Designing a nanobody against a HEPN domain-containing protein

The target is a HEPN domain-containing protein from an Acidobacteriota bacterium.

Target sequence: MQQLREHQRMQLESRPASSARPPLVASPAPRDVWWEHCRNNLGIARLLVHEGRPEALVATACWMAVESACRAALEQAGLPYAGDLEASLEQLAAPPDIWELQQLGRPARRLAGAERAVAWMASYLKRMAPDRTWGY

Starting nanobody, numbered sequentially along the chain: QVQLQESGGGLVQAGGSLRLSCAASGSISNFNLVGWYRQAPGKQRELVAHSIGKNGTEYADSVKGRFTISRDNAKNTVYLQMNSLKPEDTAVYYCNAFRLGSDFDEYDYWGQGTQVTVSS

This is the structural model for those sequences.
Amino acid sequence: MQQLREHQRMQLESRPASSARPPLVASPAPRDVWWEHCRNNLGIARLLVHEGRPEALVATACWMAVESACRAALEQAGLPYAGDLEASLEQLAAPPDIWELQQLGRPARRLAGAERAVAWMASYLKRMAPDRTWGY
Amino acid sequence: QVQLQESGGGLVQAGGSLRLSCAASGSISNFNLVGWYRQAPGKQRELVAHSIGKNGTEYADSVKGRFTISRDNAKNTVYLQMNSLKPEDTAVYYCNAFRLGSDFDEYDYWGQGTQVTVSS
Repeated sequence: MQQLREHQRMQLESRPASSARPPLVASPAPRDVWWEHCRNNLGIARLLVHEGRPEALVATACWMAVESACRAALEQAGLPYAGDLEASLEQLAAPPDIWELQQLGRPARRLAGAERAVAWMASYLKRMAPDRTWGY
Repeated sequence: QVQLQESGGGLVQAGGSLRLSCAASGSISNFNLVGWYRQAPGKQRELVAHSIGKNGTEYADSVKGRFTISRDNAKNTVYLQMNSLKPEDTAVYYCNAFRLGSDFDEYDYWGQGTQVTVSS
């Protein structure tokens, strides 16, 4: 686990551990796991752009962020991943230009495109699951 | 821009069936959610069923196994097949279509409603 978000200054809440059995810990929903993957990969993409790293590395991180966001949205909708990202976005009835923007441009433009696609899926998830936040 | 018109409501005996139709004035193929809500007197409007994206569906627990949503994109029409009707299904049923645009604008369209009354 990525330090359970320790670098965000969030304190890890622990239950009184004592010698008793620890309480049951619910497994995170697959939707939430995919959203965490999206956040991690978008963070990597931002870092790579900031550090001037090769375009291919930026493109890979952007792709993985968008795919992970799409998988989170599909899990929420109860829809299967359709074998590739384009078909999966069509399953969500996502606007076609969300994908085209992500595929074009230099590293900073690729990052902006990925952020727009992730933002779209965050807004979709906010409508579908309004009882949590969808930060990225 | 999109107008929705429900039909097929009416009075039916408990255990009976009805089929609701919702005709849209324009294409519904690009909508993220198309479906049915209902509101009984003195209650809040609640989800009944959604057609999600191309092939997804979602049902309220109270109607699972009894109601079936379907859509015909060529006819821009959404159907709700209601079987094994109970008096607690009595409500005004509303068609809804929702699309989230690439500009992040929300396009949320509602029909005027059709009454379904299930007698004991």

Every structure and every effect on binding described here comes from computation, and none has been measured.

Round 1: what does G53L do in the nanobody's CDR2? The starting design is the parent, the design each substitution is made in and compared with. Its G53 only grazes target loop residues Q91, L92 and A93.

Result: The substitution is predicted to be deleterious, and G53 stays. The leucine variant has no reliable binding pose. There may be little room for a side chain here, or the loop may need a backbone shape that glycine adopts most easily.

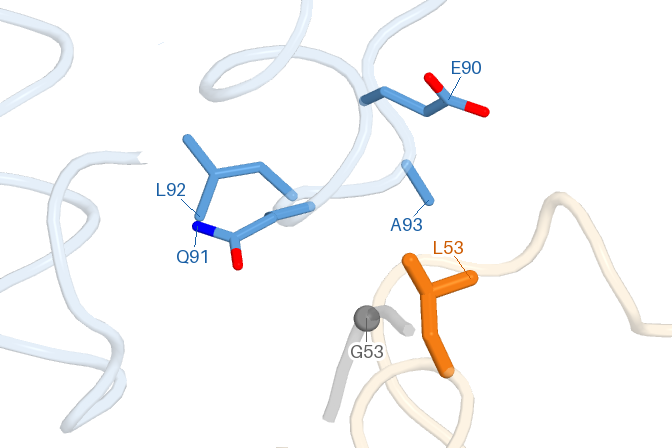
G53L beside target E90, Q91, L92 and A93, with the old side chain in gray, the new one in orange and target residues in blue. Here and below, any dashes link polar atoms that lie close in one sampled model; the discussion ignores those that don't recur across predictions.

Round 2: how does CDR3 respond to S102F? The nanobody's S102 rests against target P95 and hydrogen bonds to D97, while its backbone hydrogen bonds to R116.

Result: The modelled interaction gets weaker, so serine is kept. The variant cannot be placed on the target with confidence. Phenylalanine has no hydroxyl to offer D97, and its ring is probably awkward in a spot that suits a small polar group.

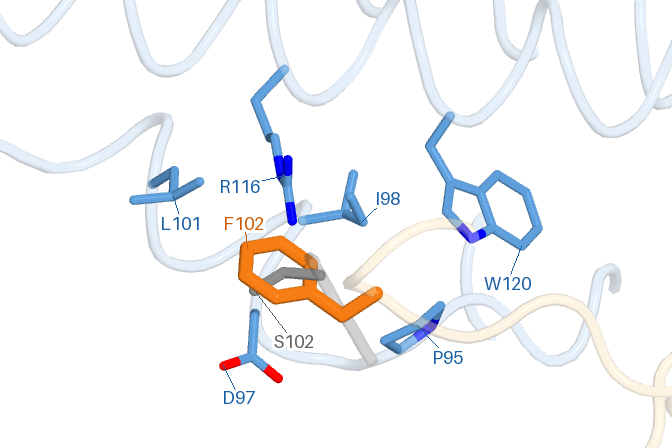
S102F with target P95, D97, I98, R116 and W120.

Round 3: what happens with F98W? In the parent, this CDR3 phenylalanine lies against R127 on a target helix.

Result: F98W is predicted to stabilize the complex and becomes part of the parent. The tryptophan keeps R127 and also reaches target Y124. Elsewhere, nanobody L33 now touches R127 and S102 touches target I98, although nanobody D108 loses its salt bridge to R127. The broader ring plausibly covers more of the helix, and its electron-rich face is a good partner for arginine.

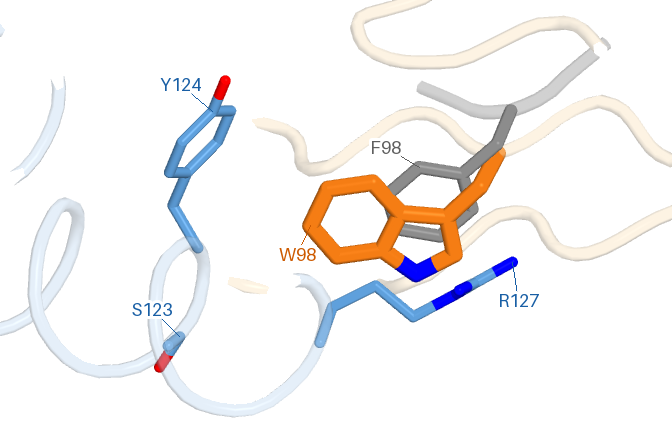
F98W with target S123, Y124 and R127.

Round 4: what is the effect of G101S? This CDR3 glycine meets the target through a backbone hydrogen bond to W120.

Result: The change is predicted to be beneficial and is carried forward along with W98. Serine keeps the same backbone bond, and nanobody L100 loses contact with target Y124, so the contacts do not explain the gain. One possibility is that a small side chain steadies the loop without crowding it.

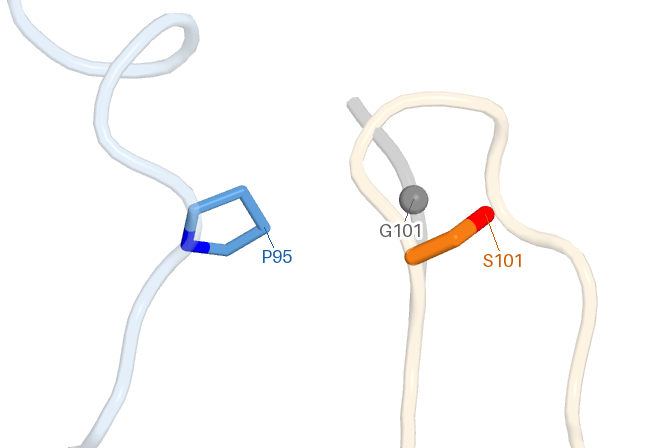
G101S near target P95.

Round 5: how does L100W fare? The nanobody's L100 sits against target W120 and S123, and its backbone hydrogen bonds to W120.

Result: The modelled interaction gets much weaker, and leucine remains. No dependable pose emerges. Tryptophan may be too bulky to fit against the helix while leaving the backbone within reach of W120.

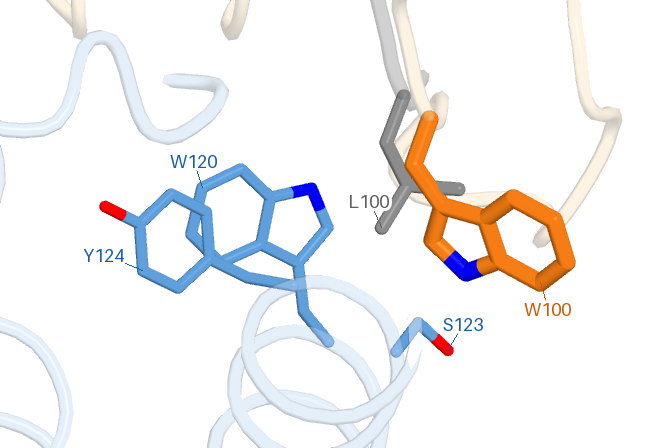
L100W with target W120, S123 and Y124.

Round 6: what follows from W98E? The parent's tryptophan covers target Y124 and R127, and the substitution puts a negative charge in its place.

Result: W98E is predicted to be strongly deleterious and is dropped. The variant lacks a credible pose. Glutamate could in principle pair with R127, but that apparently cannot replace a broad ring lying across both target residues.

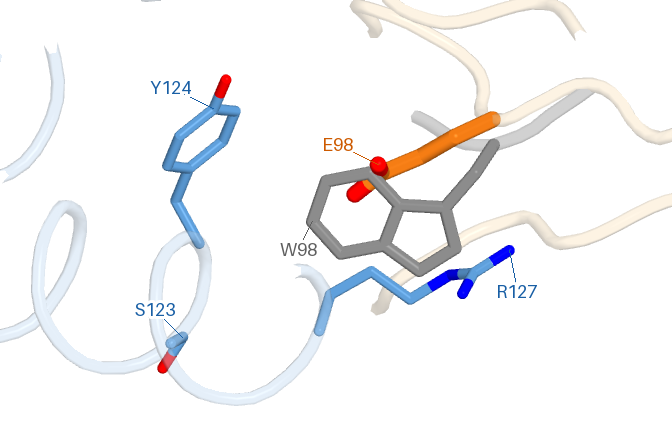
W98E laid onto the parent's pose, with target S123, Y124 and R127.

Round 7: what does G53L do now that the parent carries W98 and S101? The nanobody's G53 still just brushes target Q91, L92 and A93.

Result: It is predicted to destabilize the complex severely, and the parent is unchanged. Once again the pose is uncertain. The changes in CDR3 do not seem to have eased whatever constrains this part of CDR2.

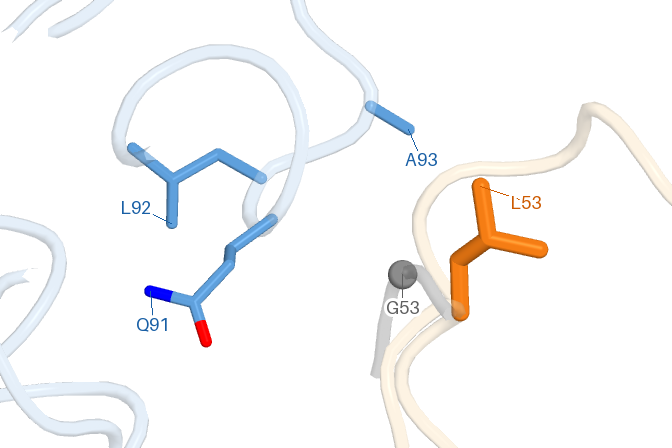
G53L in the newer parent, beside target Q91, L92 and A93.

Round 8: and G53F? This puts a flat aromatic ring at the same nanobody position, where glycine skims target Q91, L92 and A93.

Result: The modelled interaction weakens, so glycine stays. Phenylalanine does find a pose, lying against target E90, Q91 and A93, but added contact does not guarantee a better design. Taken with leucine, this suggests that a large side chain costs more in loop shape or fit than it returns in packing.

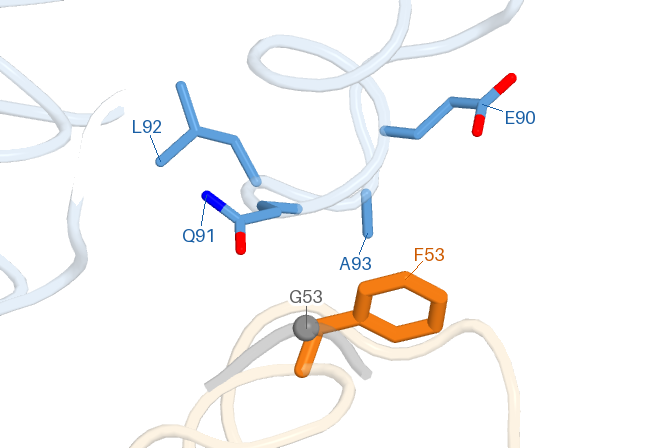
G53F with target E90, Q91, L92 and A93.

Round 9: what does N32V do in CDR1? The nanobody's N32 hydrogen bonds to the backbone of target L92 and A93 and nestles against W120 and Y124.

Result: The substitution is predicted to be neutral, and the parent keeps N32. Valine gives up the hydrogen bonds but contacts target A93, W120 and Y124. Nanobody L100 also loses contact with target S123, and S101 loses its backbone bond to W120. Nonpolar packing beside the aromatic rings may roughly offset these losses.

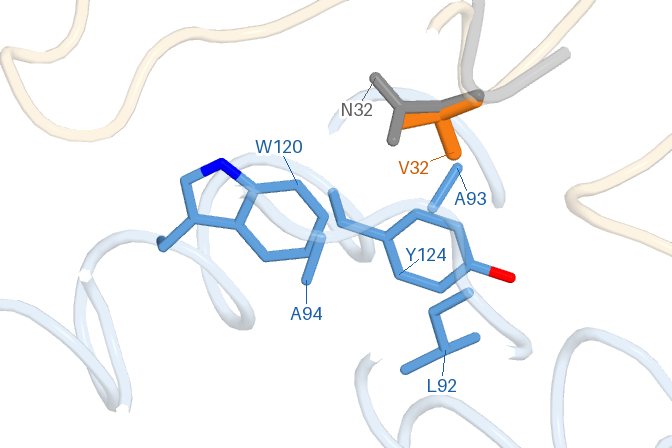
N32V with target L92, A93, A94, W120 and Y124.

Round 10: how does W98Q compare with the parent? An uncharged polar side chain replaces the nanobody tryptophan that spans target Y124 and R127.

Result: A large destabilization of the complex is predicted, and W98 is retained. As with glutamate, no convincing pose is found. Since the charged and uncharged replacements both do badly, the likely cause is the missing aromatic surface.

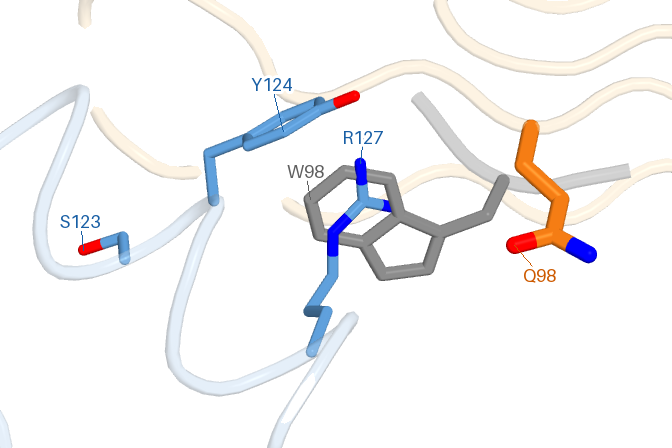
W98Q with target S123, Y124 and R127.

Round 11: what comes of I52R in CDR2? In the current parent, I52 leans on A77 in a target helix.

Result: I52R is predicted to be highly deleterious and is not kept. Arginine still touches A77 and adds a hydrogen bond to its backbone, so the contacts alone do not account for the loss. With target L79, Y124 and M128 nearby, the charge may be shielded from water in a largely nonpolar spot, with no acidic partner to compensate.

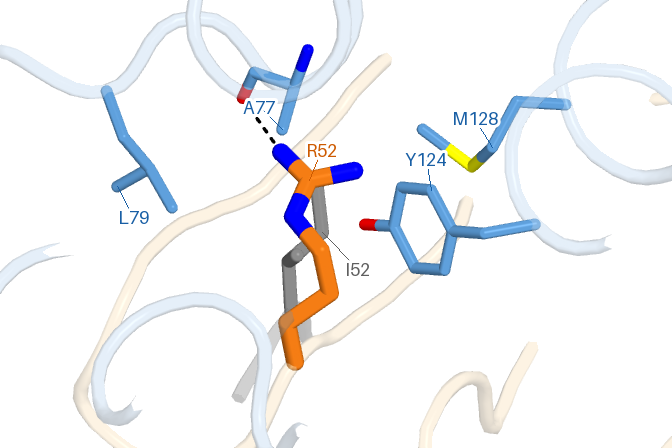
I52R with target A77, L79, Y124 and M128.

Round 12: what about S102Y? The nanobody's S102 now contacts target P95 and I98, hydrogen bonds to D97, and bonds to R116 through its backbone.

Result: The modelled interaction is weaker than the parent's, and serine stays. Tyrosine lies against target P95, D97, I98 and R116, keeps the backbone bond and adds a hydrogen bond to R116. It does not make the bond to D97. Neither aromatic residue tried here matches serine, which suggests that a hydroxyl close to the backbone matters more than extra surface.

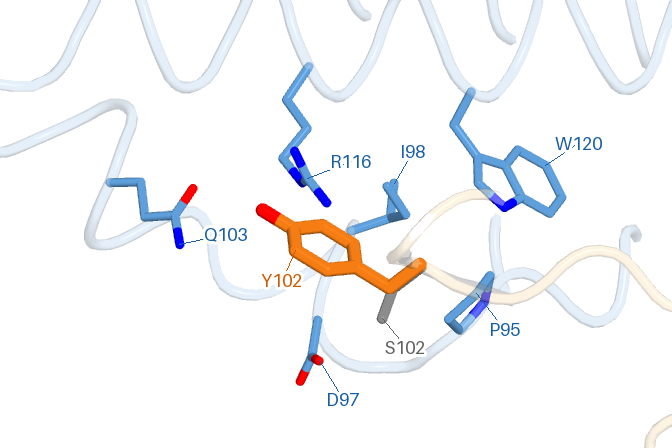
S102Y with target P95, D97, I98, R116 and W120.

Round 13: how does CDR2 take G56P? The nanobody's G56 makes only glancing contact with target L79.

Result: Proline is predicted to destabilize the complex, so the parent stands. It makes no consistent contact with the target, though neighboring nanobody T57 now touches L79. Swapping the most flexible residue for the most constrained one probably reshapes the turn.

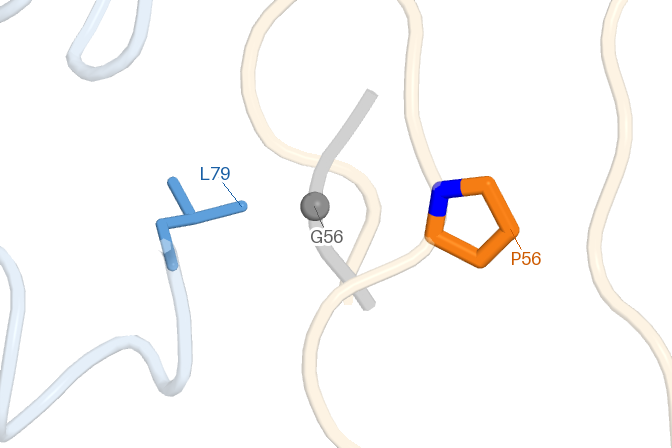
G56P near target L79.

Round 14: what is the effect of L100P? The parent's leucine contacts target W120 and S123, with its backbone hydrogen bonded to W120.

Result: The substitution is predicted to be severely deleterious and is discarded. No trustworthy pose is obtained. Proline restricts the backbone and has less reach than leucine. Together with tryptophan, it suggests that this site needs both a particular loop shape and a moderately sized side chain.

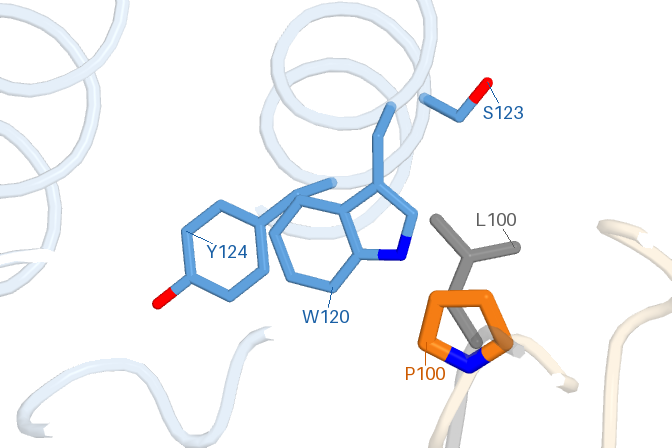
L100P laid onto the parent's pose, with target W120, S123 and Y124.

Round 15: what happens with S101V? The nanobody's S101 holds target W120 through a backbone hydrogen bond.

Result: The modelled interaction becomes far weaker, and S101 remains. Valine only brushes target P95 and W120. The backbone bond is gone, as is the salt bridge between nanobody D103 and target R116. A position that accepts glycine and prefers serine may be too tight for a branched side chain, which could push the loop out of place.

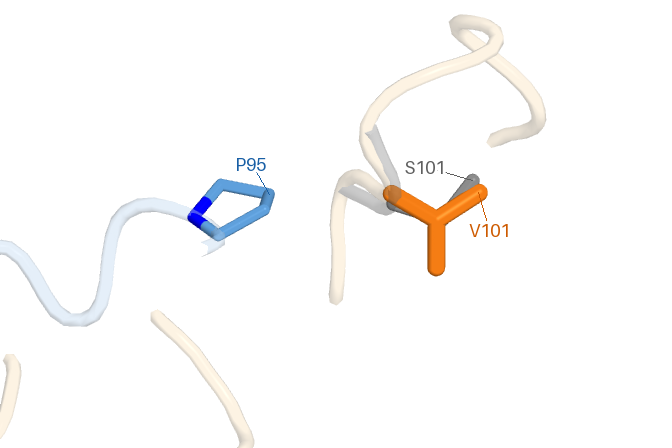
S101V near target P95.

Round 16: what does E58Q do? This CDR2 glutamate sits at the edge of the interface, hardly reaching target Q76 and M128.

Result: E58Q is predicted to be strongly beneficial and joins the parent. Glutamine rests against target M128 and hydrogen bonds to its backbone. Nanobody L33 and I52 now contact target Y124, and N32 gains a backbone hydrogen bond to it. In exchange, N32 loses its bond to target L92, and L100 loses contact with S123. Unlike glutamate, glutamine can donate a hydrogen bond to a backbone carbonyl and is less costly to shield from water, which may let this side of the nanobody settle closer.

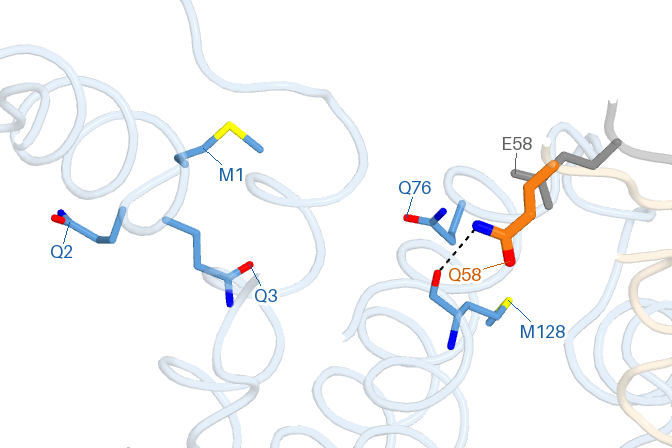
E58Q with target residues including Q76 and M128.

The best design combines F98W, G101S and E58Q. It is predicted to bind much more strongly than the starting nanobody, and its interface is modelled with confidence.

Final sequence: QVQLQESGGGLVQAGGSLRLSCAASGSISNFNLVGWYRQAPGKQRELVAHSIGKNGTQYADSVKGRFTISRDNAKNTVYLQMNSLKPEDTAVYYCNAWRLSSDFDEYDYWGQGTQVTVSS

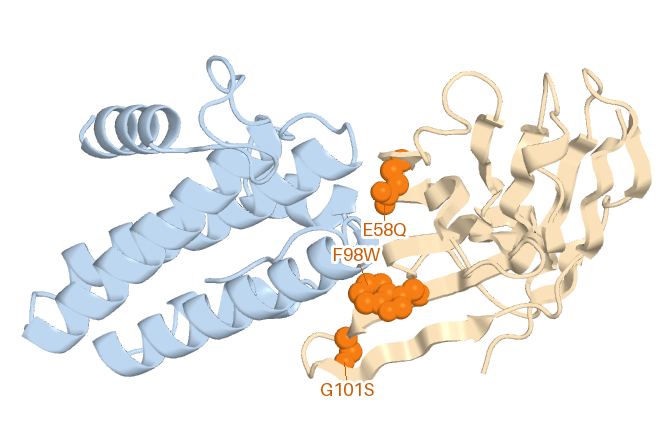
The final complex, with the target in pale blue, the nanobody in pale orange and the side chains that differ from the start as orange spheres.

The predictions favor a binder that covers the target's helical face at W120, Y124, R127 and M128. In the nanobody, that means a broad aromatic at 98, with tryptophan the best of those tried, and leucine at 100. Nonpolar L33 and I52 pack around target Y124 and M128, and a neutral amide at 58 bonds to the M128 backbone. Position 32 accepts either asparagine or valine.

Small residues are favored further along CDR3, where S101 keeps a backbone bond to target W120 and S102 offers its hydroxyl to D97. In the final model, nanobody D103 pairs with target R116, E106 and D108 pair with R127, and the backbones of K54 and T57 bond to target Q91 and A77, though none of these nanobody positions was varied.

The predictions argue against replacing the ring at 98 with a polar side chain, and against arginine at 52 or glutamate at 58. They also disfavor large side chains at 53 and 102, tryptophan at 100, valine at 101, and proline at 56 or 100.